Antibody Fv edits against Hymenobacter acyl carrier protein

Target, acyl carrier protein from Hymenobacter (residues written without a prefix): METAQAVLAFIQEATGTQDLPLTPATSFEEDLGVTGDDAVRLLQDLAARYHVDLAHLRWDKYFHPEPSLGVRYRAVAPFTVGDILRAVEHGGFGPAHS

Starting Fv (heavy chain H: and light chain L:, each numbered sequentially): VH: EVQLVESGGGLVQPGGSLRLSCAASGFTISSYVMHWVRQAPGKGLEWVASIYPSSGSTSYADSVKGRFTISADTSKNTAYLQMNSLRAEDTAVYYCARSLRGPYMSSSGPRYFDYWGQGTLVTVSS VL: DIQMTQSPSSLSASVGDRVTITCRASQSIGNQLAWYQQKPGKAPKLLIYSASILKSGVPSRFSGSRSGTDFTLTISSLQPEDFATYYCQQYYGGYPITFGQGTKVEIK

The predicted pose of the binder on its target:
């Protein structure tokens, strides 16, 4: 409970979305607008702070590369606040995120 | 009370330069992202430039790259827009605006403008 | 760049009417969309952010919704003070900020 609340507060502060209610379904890209190198920096620091192993996270499954030339890239799977909360609880990502 | 007050607008010939100022009060600009948005007479809104005063990170619309420079002086709580090589199509009211700063956001995050200044008119005419 | 196509460009309506304004993004922008109201001679005023969240102090007759890349601003019962031009704005990460071209709402 307290760890989950701390993780939510960290995400809100990191993204500047303190006025946006977060739920486990909240998507990093669709709802928070976290993409590209911003996503990498945020998740690396979150993982270090909350002791999350990122080894099994497939970044290209969930996050577009930095936009270029204005063309659309392939669809990515949703990466949610719930995914982070579970990763913090378990210390890492499982095969579903590979 | 949050306020943004633009100044420095005026009449200038094509090829000339102007420097706009945006004096902020009621908040510290280093805790936010600062923006310039312009509106040509009778036309819509066009984003011009943004700065993260805390890091100095900047971004520009293609229409102004190489001609305009956004900057900030955190000790004066003021953002600036240096406009060089002005063209007739730069004629507009220039608004200063702010958005929330996410410390991990350099090109993403909540870049909607919760407060705007009153605007300052720049007229580029022979 | 992400283009925001706003419609209609103008409309006339009576006090009490339901008014709907739409914006379509040229690609997915998630919920990274804001709506602004601008009255003549004034700076724009934020109404809605994150597609559907009403800014504090904005009357509840304003609402926003999203269906895919189509976004809608609704005024449930138009008031005389709602005469203005309305703009949508996307702020999707990694892209230059862009606005719709605006919708002028005139009160009959």
């Amino acid at each position: 409970m307290e760890t989950a609340q701390a993780v939510l507060a960290f995400i809100q502060e990191a993204t500047g979305t303190q006025d946006l209610p977060l739920t486990p379904a909240t998507s990093f890209e669709e709802d928070l607008g976290v993409t590209g190198d911003d996503a990498v920096r945020l998740l690396q620091d979150l993982a270090a702070r909350y002791h999350v192993d990122l080894a099994h996270l497939r970044w290209d499954k969930y996050f577009h590369p930095e936009p270029s030339l204005g063309v659309r890239y392939r669809a990515v799977a949703p990466f949610t606040v719930g995914d982070i909360l579970r990763a913090v609880e378990h210390g890492g990502f499982g095969p579903a995120h590979s | 009370e949050v306020q943004l007050v633009e100044s420095g607008g005026g009449l200038v010939q094509p090829g000339g330069s102007l420097r706009l100022s945006c004096a902020a009060s009621g908040f510290t600009i280093s805790s936010y992202v600062m923006h310039w948005v312009r509106q040509a007479p009778g036309k819509g809104l066009e984003w011009v430039a943004s700065i993260y005063p805390s890091s100095g990170s900047t971004s520009y619309a293609d229409s102004v790259k190489g001609r305009f420079t956004i900057s900030a002086d955190t000790s004066k709580n003021t953002a600036y827009l240096q406009m060089n090589s002005l063209r007739a199509e730069d004629t507009a009211v220039y608004y200063c605006a702010r958005s929330l700063r996410g410390p991990y956001m350099s090109s993403s995050g909540p870049r909607y403008f919760d407060y705007w200044g009153q605007g300052t008119l720049v007229t580029v005419s022979s | 760049d992400i283009q925001m196509t706003q419609s209609p460009s103008s409309l006339s309506a009576s006090v009490g009417d339901r008014v709907t304004i739409t914006c379509r993004a040229s690609q997915s922008i998630g919920n990274q969309l804001a709506w602004y109201q601008q009255k003549p001679g004034k700076a724009p005023k934020l109404l809605i952010y994150s597609a559907s969240i009403l800014k504090s102090g904005v009357p509840s007759r304003f609402s926003g919704s999203r269906s895919g890349t189509d976004f809608t601003l609704t005024i449930s019962s138009l008031q005389p003070e709602d005469f203005a031009t309305y703009y949508c704005q996307q702020y999707y990460g990694g892209y230059p900020i862009t606005f719709g071209q605006g919708t002028k709402v005139e009160i009959k």

All structures were predicted, and every binding outcome was computed from them rather than measured.

Round 1. L:p.Ser28Lys and L:p.Ile29Pro changed CDR-L1, where the serine hydrogen-bonded to target Glu30 and the isoleucine grazed it. Against the starting design, the pair was computed to be unfavorable. No reliable pose emerged, so a lost bond or a proline-distorted loop could only be suspected.

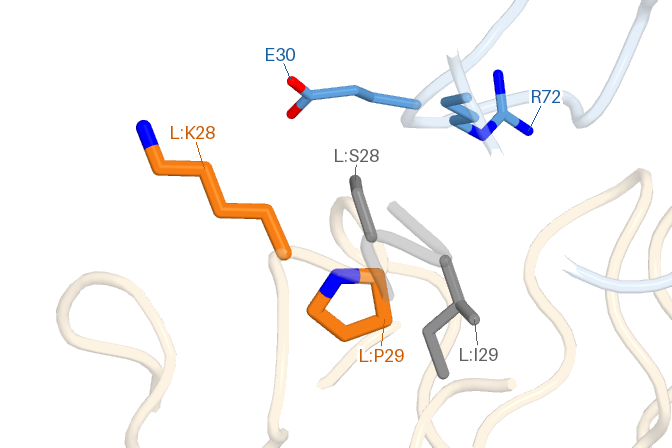
L:p.Ser28Lys and L:p.Ile29Pro near target Glu30 and Arg72, with old side chains gray, new ones orange and target residues blue. In every panel, a dashed line is a polar contact in that particular model; the text counts only contacts that most of the models share.

Round 2. H:p.Ser108Tyr came with L:p.Gly30His. The CDR-H3 serine hydrogen-bonded to Asp38 and the Gly33 backbone, while the CDR-L1 glycine brushed Glu30. The computed result was strongly unfavorable. The complex could not be placed with confidence; perhaps a ring did not fit where a small hydroxyl had.

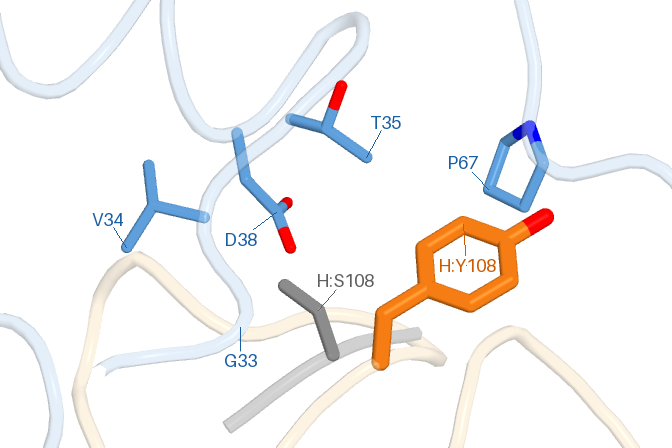
H:p.Ser108Tyr with target Gly33, Val34, Thr35, Asp38 and Pro67.

Round 3. H:p.Ser108Asn and H:p.Gly109Phe replaced the same Asp38-bonding serine and its neighbor, which skimmed Leu32 and Gly33. Together they were computed to be highly unfavorable. The pose was uncertain. Asparagine can still hydrogen-bond, so added bulk at either position was a plausible cause.

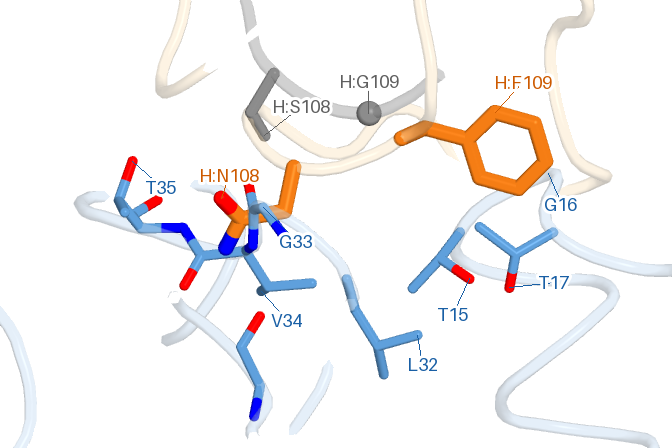
H:p.Ser108Asn and H:p.Gly109Phe overlaid on the earlier pose, near target Leu32, Gly33, Val34 and Thr35.

Round 4. H:p.Tyr104Leu and H:p.Ser106Leu both fell in CDR-H3. The tyrosine lay against helical residues Phe10, Ala14, Arg41, Leu42 and Asp45, bonding to Asp45 through its hydroxyl and to Ala14 and Arg41 through its backbone. The serine bonded to Asp38. This variant was computed to be strongly unfavorable and gave no dependable pose. Leucine offers neither a flat ring nor a hydroxyl, which may have weakened both sites.

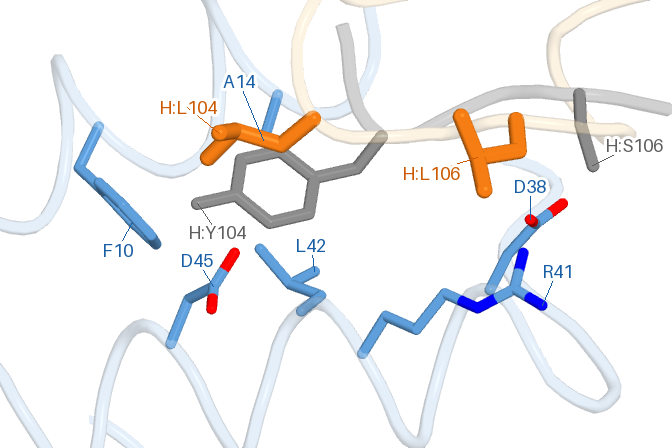
H:p.Tyr104Leu and H:p.Ser106Leu among target Phe10, Ala14, Asp38, Arg41, Leu42 and Asp45.

Round 5. H:p.Tyr104Arg replaced that ring beside Phe10 and Arg41, and L:p.Tyr95Val replaced a CDR-L3 ring resting on Pro67. The prediction was markedly unfavorable. New contacts could not be assigned, though arginine might have been repelled by Arg41.

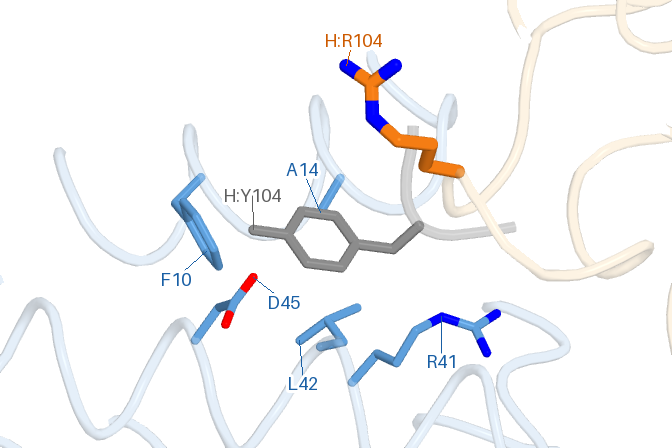
H:p.Tyr104Arg overlaid on the earlier pose, with target Phe10, Ala14, Arg41, Leu42 and Asp45.

Round 6. H:p.Ser107Pro and H:p.Ser108Gln altered adjacent serines, the first just reaching Asp38 and Glu66, the second bonded to Gly33 and Asp38. They were computed to be very unfavorable, with no trustworthy pose. Proline restricts the backbone and glutamine outreaches serine, so either could have disturbed the fit around Asp38.

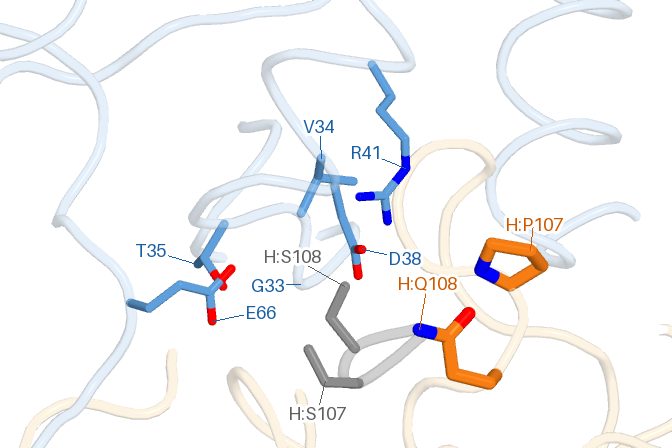
H:p.Ser107Pro and H:p.Ser108Gln overlaid on the earlier pose, near target Gly33, Thr35, Asp38 and Glu66.

Round 7. H:p.Gly102Met accompanied H:p.Tyr104Phe. The glycine lay loosely along Glu13 to Gly16, and the tyrosine supplied the hydroxyl for Asp45. A strongly unfavorable outcome was computed. Without a settled pose, loss of the hydroxyl could not be separated from crowding at H:102.

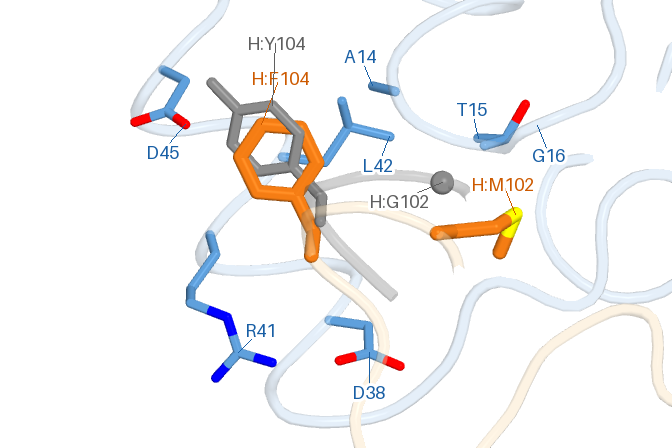
H:p.Gly102Met and H:p.Tyr104Phe with target Ala14, Thr15, Gly16, Arg41 and Asp45.

Round 8. H:p.Arg101Tyr and H:p.Ser106Asp replaced a CDR-H3 arginine that grazed Gly16 and a serine bonded to Asp38. The combination was computed to be highly unfavorable. The pose was unresolved, but a carboxylate beside Asp38 and the loss of a positive charge would both be expected to suit this acidic surface poorly.

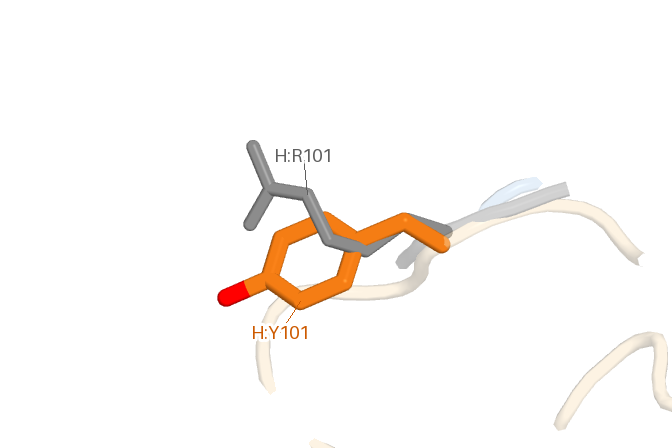
H:p.Arg101Tyr overlaid on the earlier pose, with no target residue near enough to draw.

Round 9. H:p.Gly102Asn changed the glycine alongside Glu13 to Gly16, and L:p.Tyr49Asn changed a framework tyrosine lying against Asp19. These edits were computed to be strongly unfavorable. No reliable complex was obtained; lost ring packing or reduced loop flexibility may have contributed.

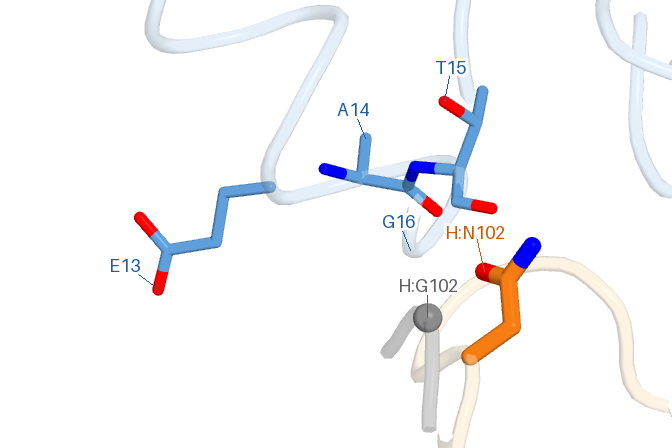
H:p.Gly102Asn beside target Glu13, Ala14, Thr15 and Gly16.

Round 10. H:p.Tyr104Thr, L:p.Ile53Pro and L:p.Gly94Tyr came together. The tyrosine covered the patch around Phe10 and Leu42, the CDR-L2 isoleucine met Leu20, and the CDR-L3 glycine brushed Pro67. The computed effect was very unfavorable, leaving the starting design as the current lead. No pose was convincing. Threonine was probably too small to stand in for the ring, although the other edits could also have hurt.

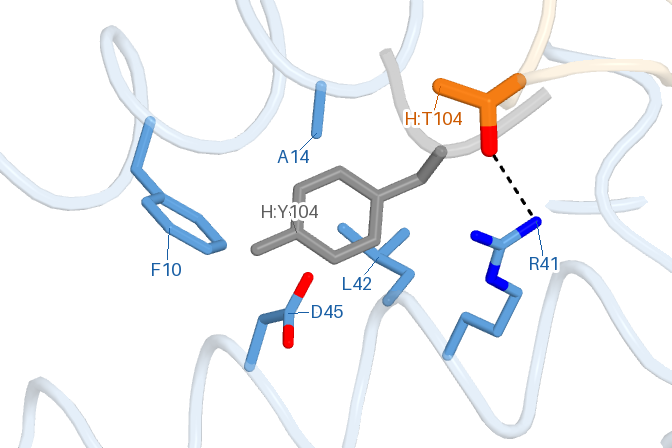
H:p.Tyr104Thr with target Phe10, Ala14, Arg41, Leu42 and Asp45.

Round 11. H:p.Ser106Arg and L:p.Gln32Leu replaced a serine bonded to Asp38 and a CDR-L1 glutamine that touched Gly33 and bonded to the Glu30 and Asp31 backbones. The pair was computed to be favorable and became the current lead. H:Arg106 kept the backbone bond to Asp38 and lay against Arg41 despite their like charges. L:Leu32 contacted Glu30, Asp31 and Gly33, and L:Tyr49 gained a bond to the Asp19 backbone. Added packing apparently outweighed the lost side-chain bonds, though neither edit was tested alone.

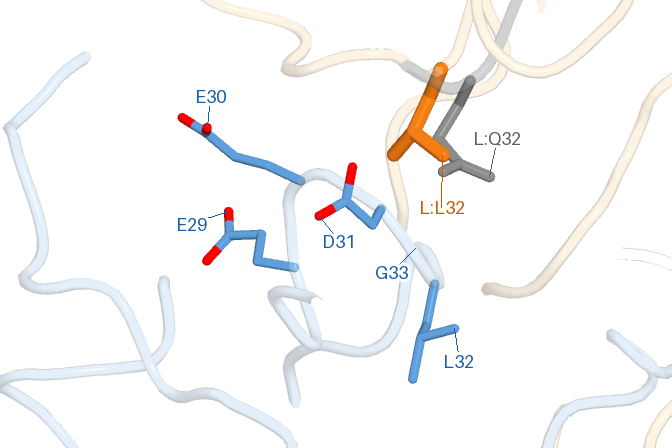
L:p.Gln32Leu beside target Glu29 through Gly33.

Round 12. H:p.Leu100Arg in CDR-H3 and L:p.Ile53Tyr changed residues that, in the current lead, only just reached Gly16 and Leu20, respectively. The prediction was favorable, and both were kept. H:Arg100 formed a salt bridge with Asp19, H:Tyr112 gained a hydrogen bond to the same aspartate, and L:Tyr53 spread over Leu20 and Pro21. Charge pairing and broader coverage of this target loop may both have helped.

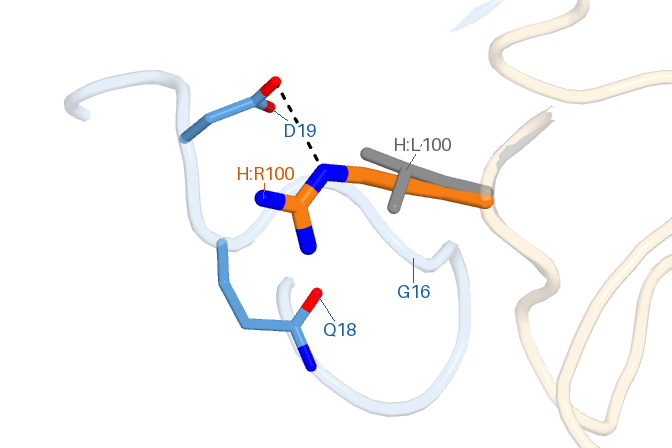
H:p.Leu100Arg with target Gly16, Gln18 and Asp19.

Round 13. H:p.Gly102Lys and H:p.Tyr104Phe replaced the glycine skirting Glu13 to Gly16 and the tyrosine bonded to Asp45. Relative to the current lead, they were computed to be strongly unfavorable. H:Lys102 touched Thr15, while H:Phe104 retained only Ala14 packing and its backbone bond to Arg41. H:Met105 gained contact with Leu42, but H:Ser108 lost its backbone bond to Asp38. The loop seemed to have shifted, through the missing hydroxyl, the larger residue at H:102, or both.

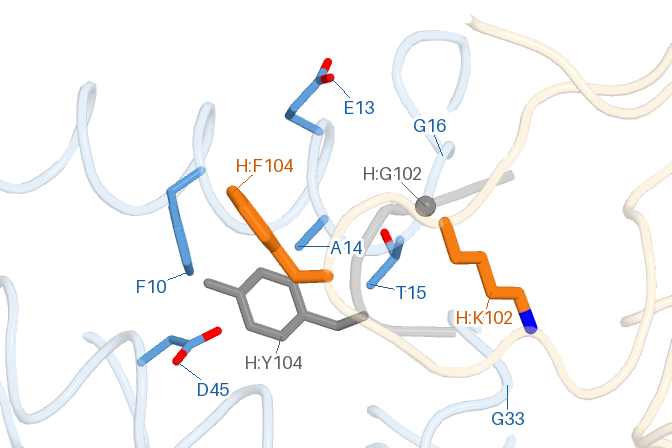
H:p.Gly102Lys and H:p.Tyr104Phe near target Phe10, Ala14, Thr15 and Asp45.

Round 14. H:p.Pro103Lys and L:p.Tyr95Ser replaced a CDR-H3 proline resting on Ala14 and the tyrosine on Pro67. Computed to be favorable, this variant became the current lead. H:Lys103 made backbone-to-backbone bonds with Glu13 and Ala14, although its charge sat near Arg49, and L:Ser95 bonded to Tyr73. Proline lacks an amide hydrogen, so any benefit at H:103 may have come from the backbone more than the charge.

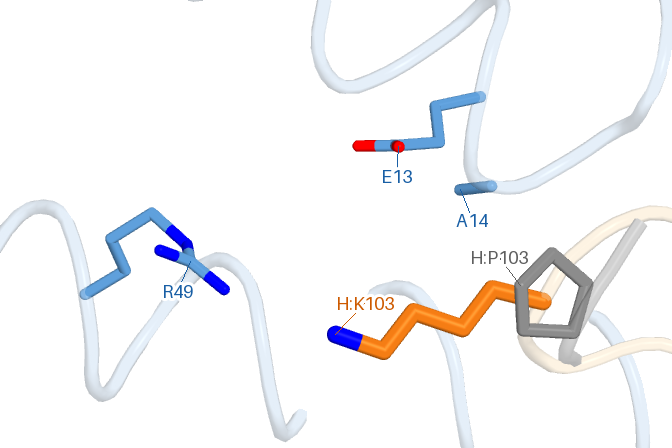
H:p.Pro103Lys with target Glu13, Ala14 and Arg49.

Round 15. The edits were H:p.Met105Asn, L:p.Tyr53Lys and L:p.Gly93His. The CDR-H3 methionine nestled against Thr15, Val34 and Asp38, the tyrosine covered Leu20 and Pro21, and the CDR-L3 glycine grazed Gly33 and Thr35. The set was computed to be highly unfavorable. H:Asn105 made only glancing contacts, and L:Lys53 lost Pro21. L:His93 bonded to Glu29 and met Gly33, Thr35 and His64, but lost nonpolar packing at the other positions probably counted for more.

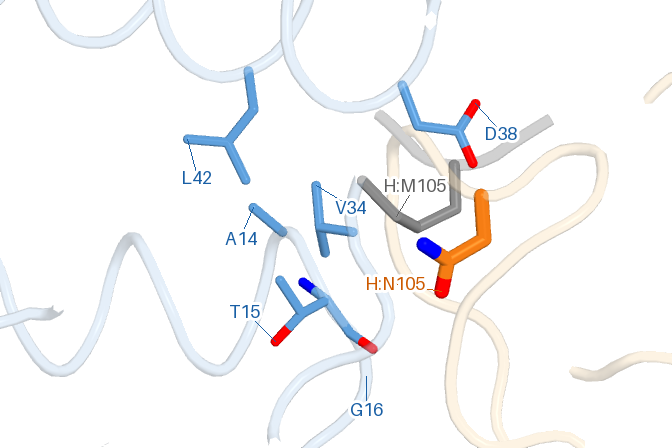
H:p.Met105Asn among target Thr15, Val34, Asp38 and Leu42.

Round 16. L:p.Gly30Asp and L:p.Leu32Met changed the glycine at the edge of Glu30 and the leucine against Glu30, Asp31 and Gly33. The outcome was computed to be unfavorable. L:Asp30 sat close to Glu29 and Glu30, and L:Met32 contacted only Asp31. Repulsion between acids and reduced packing were plausible costs, despite a salt bridge gained between framework L:Arg66 and Glu30.

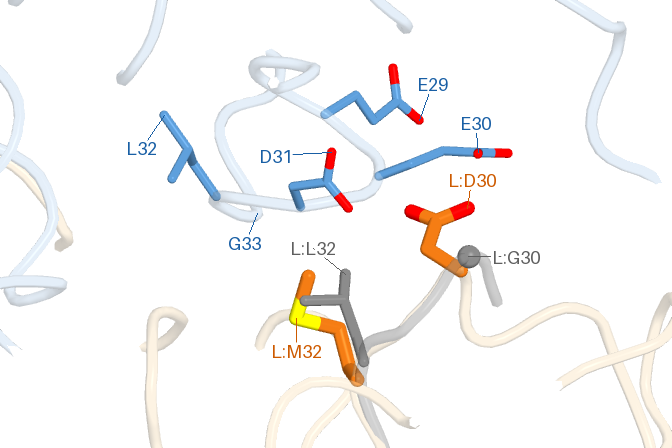
L:p.Gly30Asp and L:p.Leu32Met beside target Glu29 through Gly33.

Round 17. H:p.Pro110Arg and H:p.Tyr112Pro in CDR-H3 were joined by L:p.Gly93Phe. The proline lay on Gly16 and Thr17, the tyrosine bonded to Asp19, and the glycine skimmed Gly33 and Thr35. The trio was computed to be favorable and was carried forward. L:Phe93 settled among Glu29, Gly33, Thr35, His64, Pro67 and Tyr73, whereas H:Arg110 only grazed Leu69 and H:Pro112 made no lasting contact. Nearby, H:Ser107 gained a bond to Glu66 and H:Arg111 one to the Gly16 backbone. The new ring offered a likely explanation, but reshaping of CDR-H3 could also have contributed.

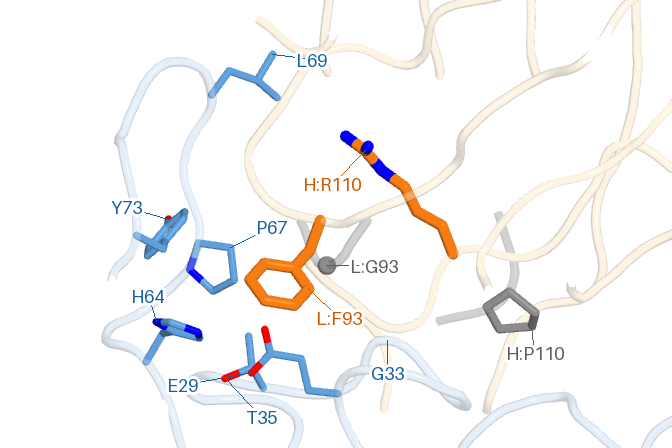
L:p.Gly93Phe and H:p.Pro110Arg with target Glu29, Thr35, His64, Pro67, Leu69 and Tyr73.

Round 18. H:p.Met105Gln and L:p.Phe93Leu replaced the methionine on Thr15, Val34 and Asp38 and the ring reaching His64, Pro67 and Tyr73. An unfavorable result was computed, so the current lead stood. H:Gln105 scarcely met Thr15 and Asp38, L:Leu93 kept only Glu29 and Thr35, and H:Tyr104 lost Phe10. Greater polarity at H:105 and a smaller side chain at L:93 probably loosened the fit.

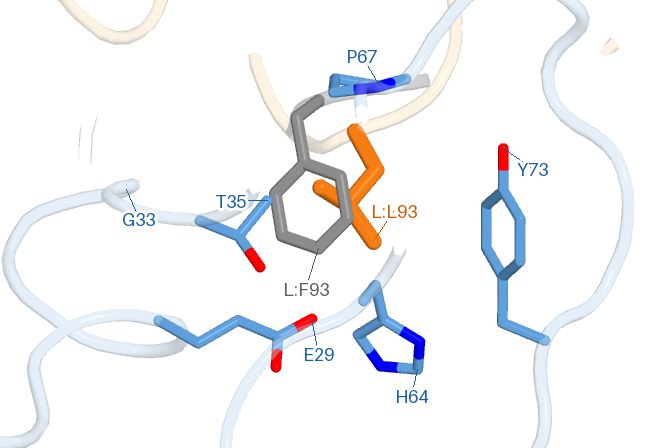
L:p.Phe93Leu with target Glu29, Gly33, Thr35, His64, Pro67 and Tyr73.

The best design carried the edits of rounds 11, 12, 14 and 17 and was computed to be far more favorable than the start, with a confidently predicted interface: VH: EVQLVESGGGLVQPGGSLRLSCAASGFTISSYVMHWVRQAPGKGLEWVASIYPSSGSTSYADSVKGRFTISADTSKNTAYLQMNSLRAEDTAVYYCARSRRGKYMRSSGRRPFDYWGQGTLVTVSS VL: DIQMTQSPSSLSASVGDRVTITCRASQSIGNLLAWYQQKPGKAPKLLIYSASYLKSGVPSRFSGSRSGTDFTLTISSLQPEDFATYYCQQYYFGSPITFGQGTKVEIK

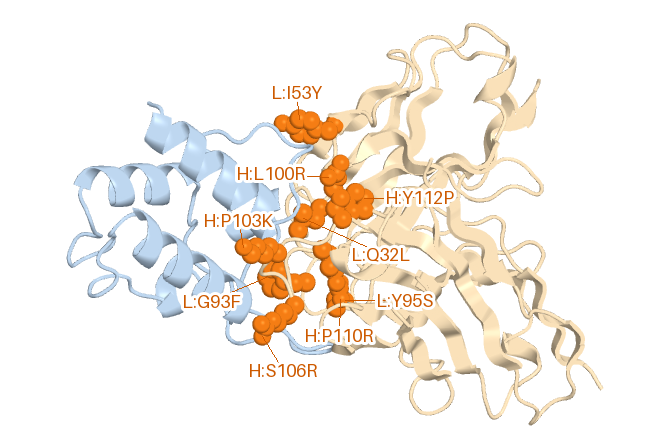
The final complex, with the target pale blue, the binder pale orange and side chains that differ from the start as orange spheres.

The predictions favored a CDR-H3 laid across the target's helices, with tyrosine at H:104 supplying a ring and a hydroxyl for Asp45, nonpolar methionine at H:105 against Thr15 and Val34, and a small serine at H:108 bonded to Asp38. Backbone bonds ran from H:103 and H:104 to the Glu13 and Ala14 region, and from H:106 through H:108 to Asp38. Around this core, the favored design paired target acids with arginines, H:100 and H:111 at Asp19 and L:66 at Glu30, and with hydrogen-bonding L:Asn31 at Asp31 and L:Tyr92 at Glu29. It also placed leucine at L:32 against Gly33, tyrosines at L:49 and L:53 along Asp19 to Pro21, and phenylalanine at L:93 against His64, Pro67 and Tyr73.

The predictions disfavored variants that replaced H:Tyr104, even with phenylalanine, enlarged H:Gly102 or H:Ser108, put a polar amide at H:105, or brought aspartate near target acids at H:106 or L:30. Because every round combined edits, these preferences for single positions remained inferences.